The site on this DUF7683 domain-containing protein from Hyphomicrobiales poses a mixed chemical problem. Acidic side chains and exposed loop backbone lie beside aromatic rings, so a binder has to cover nonpolar surface while accommodating polar groups that would otherwise bond to water.

Target sequence: MGIYLVVSLFQRDGDGLTNMLQLEESDLQFFRETLNVPEEDPLLYGEYQINPEANEKIYQRYGFKLDLDKYDCFAGYKTDKL

Starting sequence of the 69-residue helical minibinder: SMVVKFILKELSELIKKLKEGEKISEKSIAMFFNGLFELFKKYKKPDDDPKEIANIFLKFADIRMKYMN

Predicted complex (target, then binder):
Amino acid sequence: MGIYLVVSLFQRDGDGLTNMLQLEESDLQFFRETLNVPEEDPLLYGEYQINPEANEKIYQRYGFKLDLDKYDCFAGYKTDKL
Amino acid sequence: SMVVKFILKELSELIKKLKEGEKISEKSIAMFFNGLFELFKKYKKPDDDPKEIANIFLKFADIRMKYMN
């Protein structure tokens, strides 16, 4: 069983999952700070929506933007099987 | 605290719905947990018990493991 920290991209006009961006350990502190994740949840067991302010910080750090006009995007904990 | 007790009640109701076989989309689950997080941020108190707060996040994880596996 794998445990992953991801950004999930859901269609704005439905509930279809379009894509997932896997977070590495080196990305975790950035997302914790950017999304104001509570200290009590350092592993993102909650779900944290990426708003336009967060998206701008992502752009400055990584050089890409999420299309928030098309997608509702959330950072969170997810399990997956290989 | 009042917000912590409310969140635990909402999580318990979600568990009941899932046990009864209600189909709830992955997006709806994400929006639900995000909504609870926003509520927690808005109303949490400095003297809230850290054990109660940790229990909330463990319940998030527990629900996701059961629902997503």

All structures and binding effects described here are computed, not measured. Each variant is compared with the parent sequence, meaning the best design up to that point.

## Variant 1: K27S

Binder K27, in helix 2, lies against target F10 and D15, forms a salt bridge with D72, and hydrogen-bonds to the backbone of Q11, R12 and G14. K27S vs. the parent sequence: predicted to be much weaker. No reliable complex emerges, possibly because serine is too short to reach the lysine's partners. K27 stays.

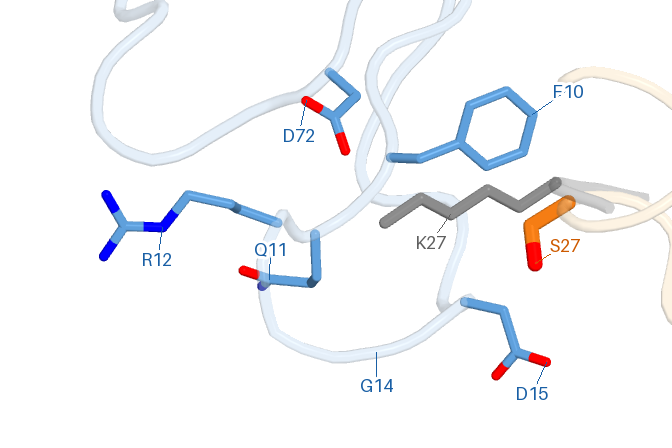
K27S overlaid on the parent pose near target F10, D15 and D72, with the old side chain gray, the new one orange and target residues blue. Here and below, any dashes link polar atoms that lie close in one sampled model; the text goes by what most predictions agree on, which may be fewer bonds.

## Variant 2: R64Y

In binder helix 3, R64 pairs with target E47, rests on Y77, and hydrogen-bonds to the backbone of Y45, G46 and Y77. R64Y probably leaves the binder holding the target far less tightly, according to the prediction. Its placement is uncertain. A neutral, rigid tyrosine presumably replaces neither the charge nor the array of hydrogen-bond donors, and the swap is dropped.

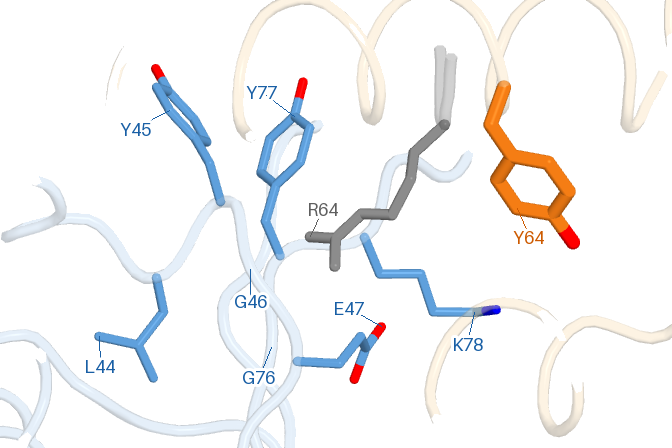
R64Y overlaid on the parent pose near target Y45, G46, E47 and Y77.

## Variant 3: R64K+N69S

These swaps replace the same arginine and the binder's terminal N69, which hydrogen-bonds to target T79. All told, the R64K+N69S variant is predicted to bind much more strongly, and it becomes the parent sequence.

K64 keeps the arginine's partners and adds the backbone of target L44, while S69 rests against target K81. Binder A61 gains a backbone hydrogen bond to target Y77, and binder N34 moves its hydrogen bond from the backbone of target E47 to that of Q49. Lysine's compact ammonium group may fit the cluster of carbonyls better, but neither swap is tested alone.

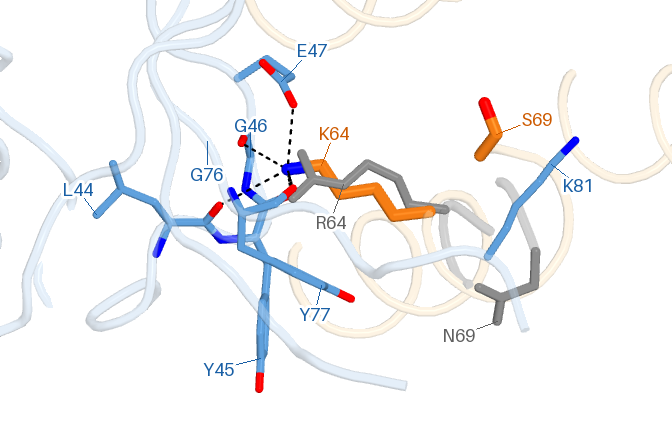
R64K+N69S with target L44, Y45, G46, E47, Y77 and K81.

## Variant 4: K27R

This swap keeps the positive charge of binder K27, which links target D72 to the Q11, R12 and G14 backbone. K27R vs. the parent sequence: weaker in the prediction. Arginine retains target F10 and the D72 salt bridge but loses D15 and the backbone bonds. Charge alone seems insufficient when the shape changes, and lysine is retained.

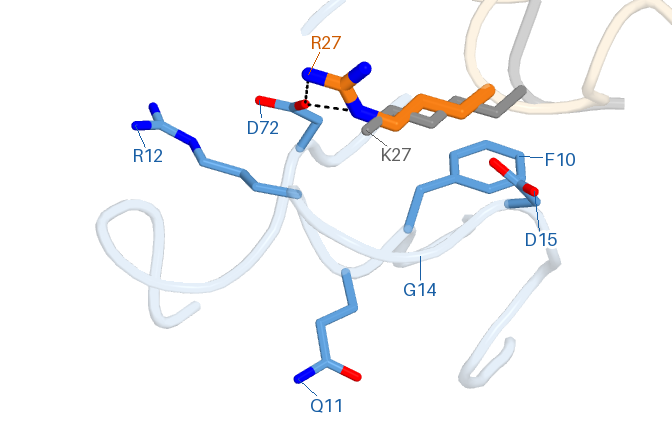
K27R with target F10, Q11, R12, G14 and D72.

## Variant 5: N34D+F57Y

Binder N34, in helix 2, bonds to the target Q49 backbone and touches F74. Binder F57, in helix 3, covers target P38, E40, D41 and Y45. N34D+F57Y is expected to leave the binder attached far less tightly, and the pair is discarded. No dependable pose is found. A new carboxylate near target E47 or a crowded tyrosine hydroxyl could be responsible, but their effects cannot be separated.

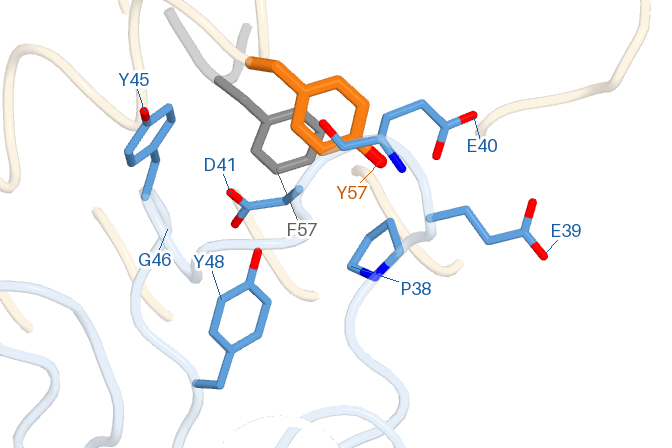
F57Y overlaid on the parent pose near target P38, E40, D41 and Y45.

## Variant 6: K27E+I53Y

One swap reverses the charge of binder K27, the partner of target D72. The other enlarges binder I53, which meets target E40 from helix 3. All told, the K27E+I53Y variant is computed to bind much more weakly, with no well-defined complex. Repulsion from target D15 and D72 is plausible, although the tyrosine may contribute. Neither swap is kept.

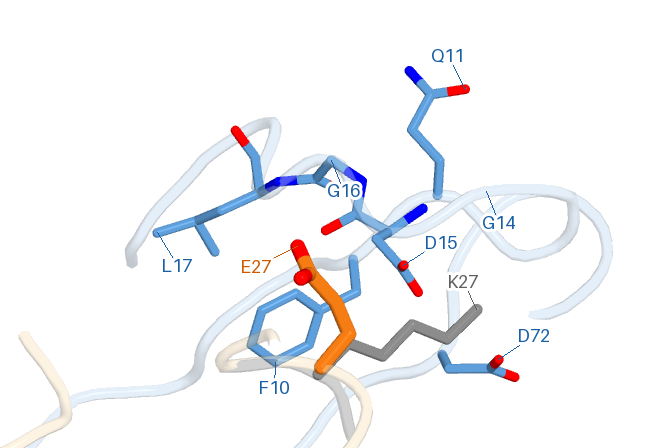
K27E overlaid on the parent pose near target F10, D15 and D72.

## Variant 7: S25V+F57S

Binder loop residue S25 touches target D15, while binder F57 spans target P38, E40, D41 and Y45. As modelled, S25V+F57S probably loosens binding, so the parent sequence stands. V25 only grazes D15. S57 hydrogen-bonds to D41 but gives up the ring's other contacts, and binder A61 loses its bond to target Y77. The new polar contact may not repay the lost packing, though either swap could carry the cost.

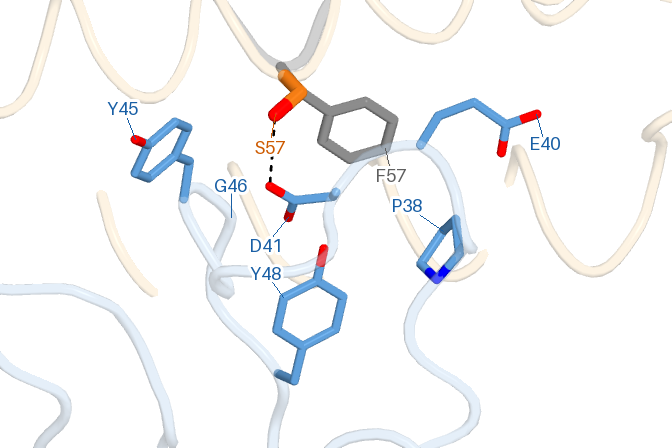
F57S with target P38, E40, D41 and Y45.

## Variant 8: F57K+K64S

Lysine replaces binder F57 beside target E40 and D41, and serine replaces binder K64, which engages target E47 and the surrounding backbone. F57K+K64S vs. the parent sequence: much weaker predicted binding. The binder cannot be placed reliably, and the pair is rejected. A positive charge near other acidic residues apparently cannot offset removing both the ring and the K64 network.

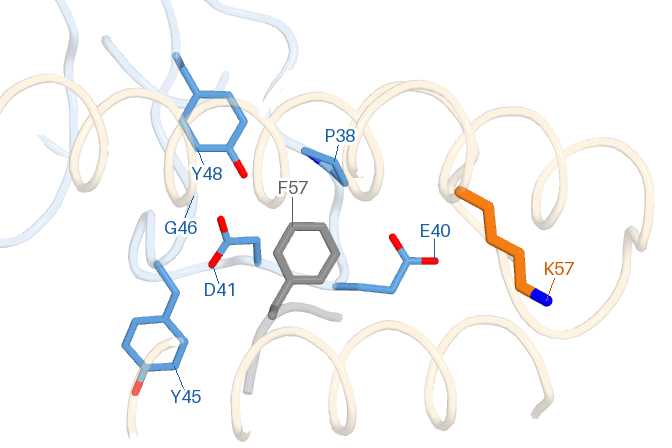
F57K overlaid on the parent pose near target P38, E40, D41 and Y45.

## Variant 9: F60I

Binder F60, in helix 3, sits against target Y45 and G46. All told, the F60I variant is predicted to bind about as well as the parent sequence. Isoleucine touches only G46, which binder F57 now also reaches, and binder K64 loses its bond to target L44. The full ring appears dispensable here, but with no clear gain F60 stays.

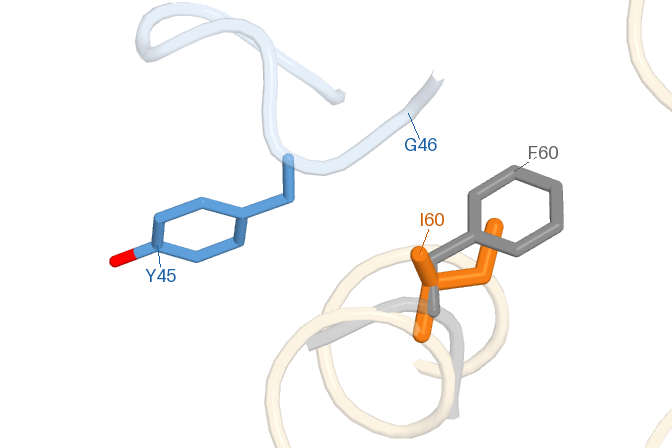
F60I with target Y45 and G46.

## Variant 10: F33I

From helix 2, binder F33 lies over target E47, the salt-bridge partner of binder K64. F33I probably leaves the binder with a looser hold, by the prediction, and is not adopted. Isoleucine contacts target G46 as well as E47, while binder N34 shifts from target Q49 back to E47. The branched side chain may seat helix 2 less favorably than the flat ring does.

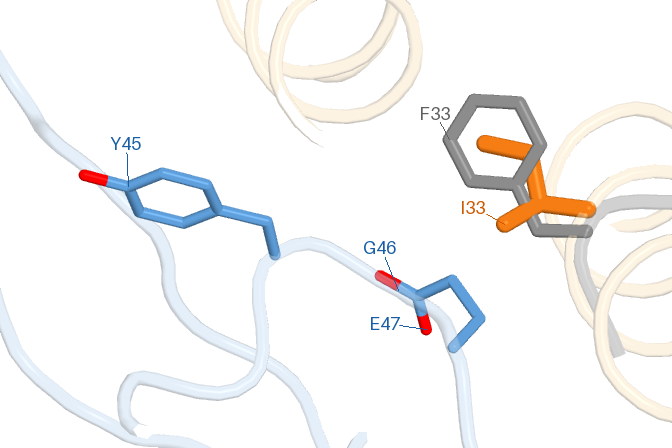
F33I with target Y45, G46 and E47.

## Variant 11: K27H

Histidine takes the place of binder K27 among target F10, D15, D72 and the nearby backbone. K27H vs. the parent sequence: computed to be roughly equivalent. H27 lies against F10 and D72 and hydrogen-bonds to D72, without the backbone bonds. A well-fitting polar ring may compensate for them, so lysine is not the only workable choice, although it remains in the parent sequence.

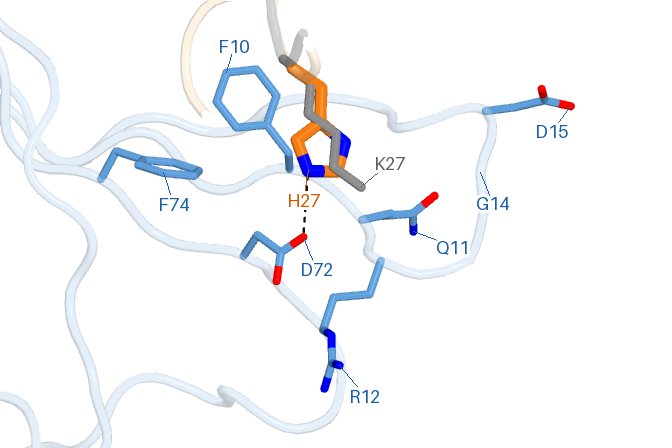
K27H with target F10, D15 and D72.

## Variant 12: F40K

Binder F40, late in helix 2, leans on target P38. Overall, the F40K variant is predicted to bind more weakly. Lysine finds no lasting contact, even with target E40 nearby. The likely cost is the loss of an aromatic face against proline, and F40 is kept.

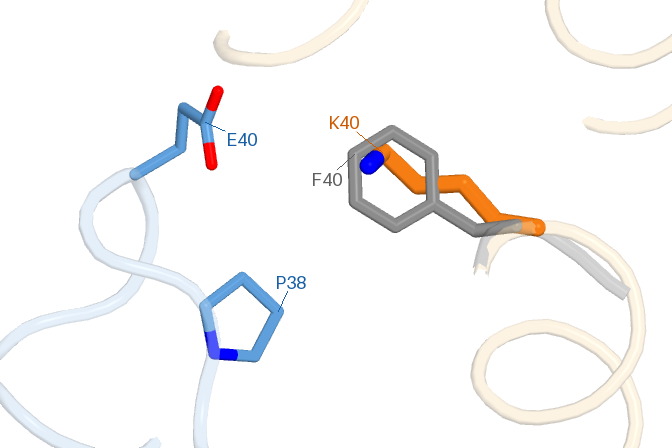
F40K with target P38 and E40.

## Variant 13: F37M

One helical turn earlier, binder F37 contacts target P38 and Y48. F37M probably leaves the binder gripping more tightly, as computed, and it joins the parent sequence.

Methionine keeps only Y48, but its neighbors engage further. Binder F40 reaches target E40, and binder K41 meets target P38 and bonds to the L35 backbone. Meanwhile, binder F57 loses target P38, and binder A61 loses its bond to target Y77. A slimmer, flexible side chain may let this end of helix 2 settle closer.

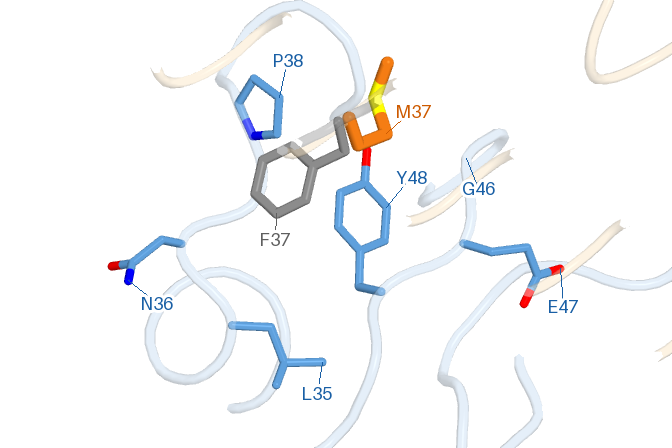
F37M with target L35, P38 and Y48.

## Variant 14: K27G

This swap removes the binder K27 side chain that reaches target F10, D15, D72 and the adjacent backbone. K27G vs. the parent sequence: modelled as weaker, and not retained. Glycine scarcely brushes F10, and binder S25 parts from target D15, so an unfilled site is the likely cost. The contacts do not explain why serine, in an earlier parent sequence, suffers a larger drop.

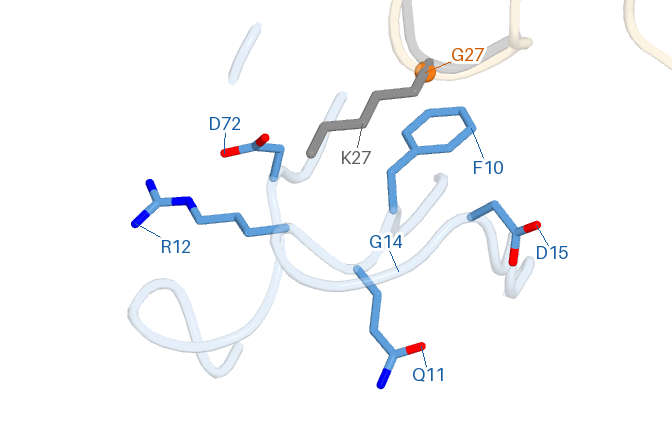
K27G with target F10, D15 and D72.

## Variant 15: E26L

At the start of helix 2, binder E26 touches target F10 and forms a salt bridge with K78. All told, the E26L variant is predicted to bind more strongly, and it becomes the parent sequence. Leucine keeps the F10 contact and forgoes the salt bridge. Exposed ion pairs often contribute little, so a nonpolar partner for F10 may be worth more, as may less negative charge facing an acidic target.

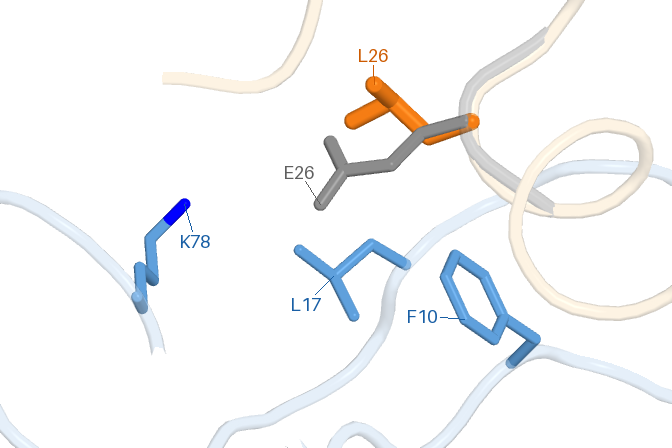
E26L with target F10, L17 and K78.

## Variant 16: N34R

Binder N34 fits against target Q49 and F74 and bonds to the Q49 backbone. N34R is expected to leave the binder less tightly bound, so asparagine stays. Arginine still touches both residues and hydrogen-bonds to Q49, but no longer to its backbone. Binder K41 also loses its bond to target L35 and its packing against N36, suggesting that the longer side chain disturbs the helix's seating.

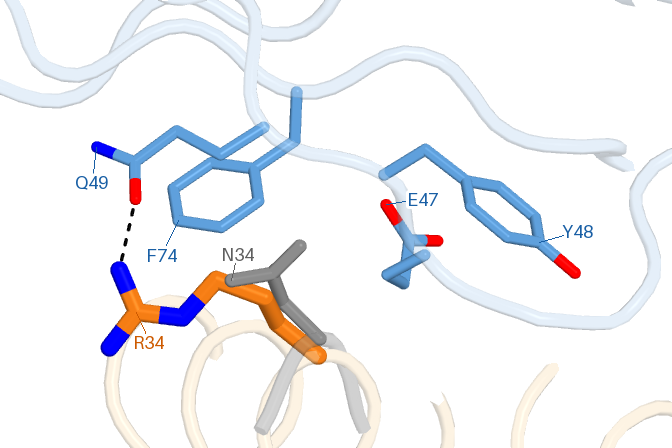
N34R with target Q49 and F74.

## Variant 17: F33R

Here a positive charge replaces the binder F33 ring over target E47. F33R vs. the parent sequence: far weaker by prediction, and set aside. Arginine nevertheless forms a salt bridge with E47 and bonds to the target Y45 and G46 backbone. Binder N34 shifts its bond from target Q49 to E47, and binder K27 and K41 lose some packing. Arginine may compete with binder K64 for partners that are already satisfied, while paying to shed water.

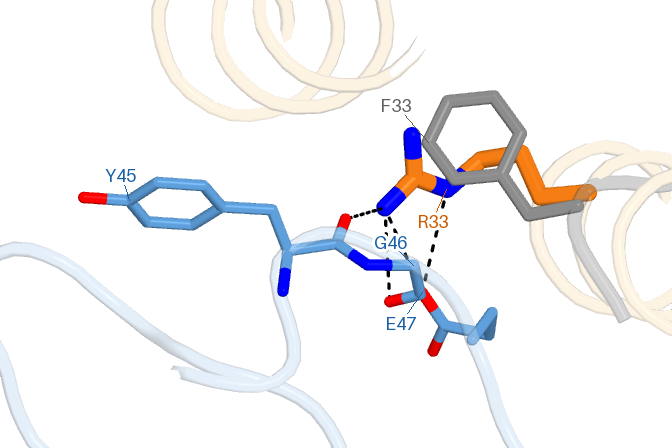
F33R with target Y45, G46 and E47.

## Variant 18: F33N

A small, neutral amide replaces binder F33 against target E47. On balance, the F33N variant is computed to bind more weakly, and F33 remains. Asparagine still touches E47, but binder N34 again trades the target Q49 backbone for that of E47, and binder K41 loses target N36. The N34 shift accompanies every swap at position 33, suggesting that the ring helps position helix 2.

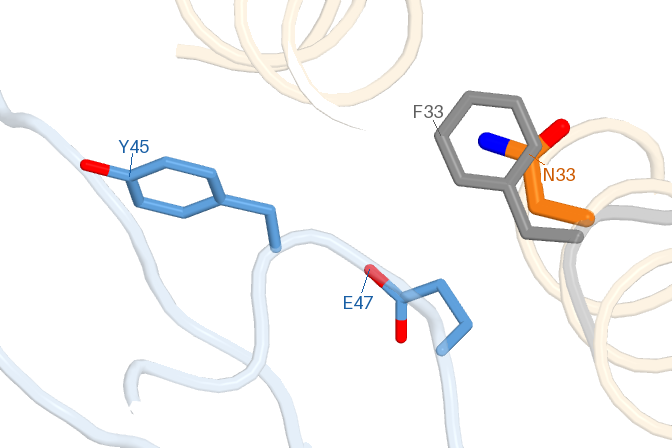
F33N with target Y45 and E47.

## The resulting design and the target's preferences

The best design in the series carries E26L+F37M+R64K+N69S. It is predicted to bind much more strongly than the starting sequence, through a well-defined interface.

Final sequence: SMVVKFILKELSELIKKLKEGEKISLKSIAMFFNGLMELFKKYKKPDDDPKEIANIFLKFADIKMKYMS

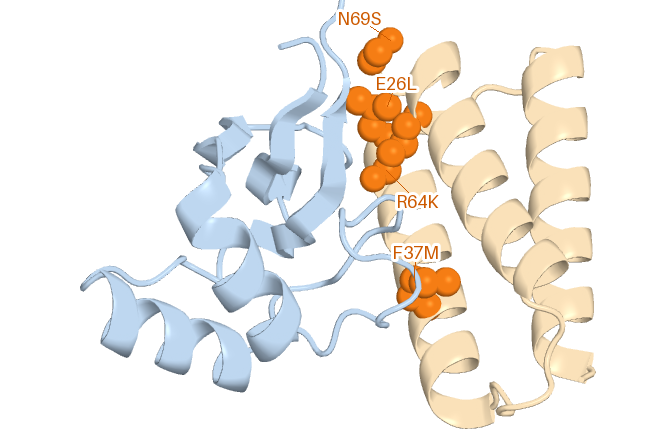
The whole final complex, with the target pale blue, the binder pale orange and side chains that differ from the start as orange spheres.

The predictions favor polar anchors at binder positions 27 and 64, where the target presents an acidic side chain beside exposed backbone. Position 27 needs a side chain that fits against target F10 and D72, with lysine and histidine performing similarly. At position 64, lysine engages target E47 and the surrounding backbone, although its advantage over arginine is seen only together with N69S.

Around these anchors, the predictions favor mostly nonpolar binder residues: leucine at 26 against target F10, phenylalanine at 33 over target E47, methionine at 37 against target Y48, and phenylalanine at 40 against target P38. Position 60 accepts phenylalanine or isoleucine. Asparagine suits position 34, where it reaches the target Q49 backbone. Phenylalanine at 57 is the safer choice, though that evidence comes only from paired swaps.

The predictions disfavor serine, glycine, arginine and probably glutamate at binder position 27, as well as tyrosine at 64. They also argue against adding positive charge merely because the target is acidic, since arginine at 33 or 34 and lysine at 40 each weaken computed binding.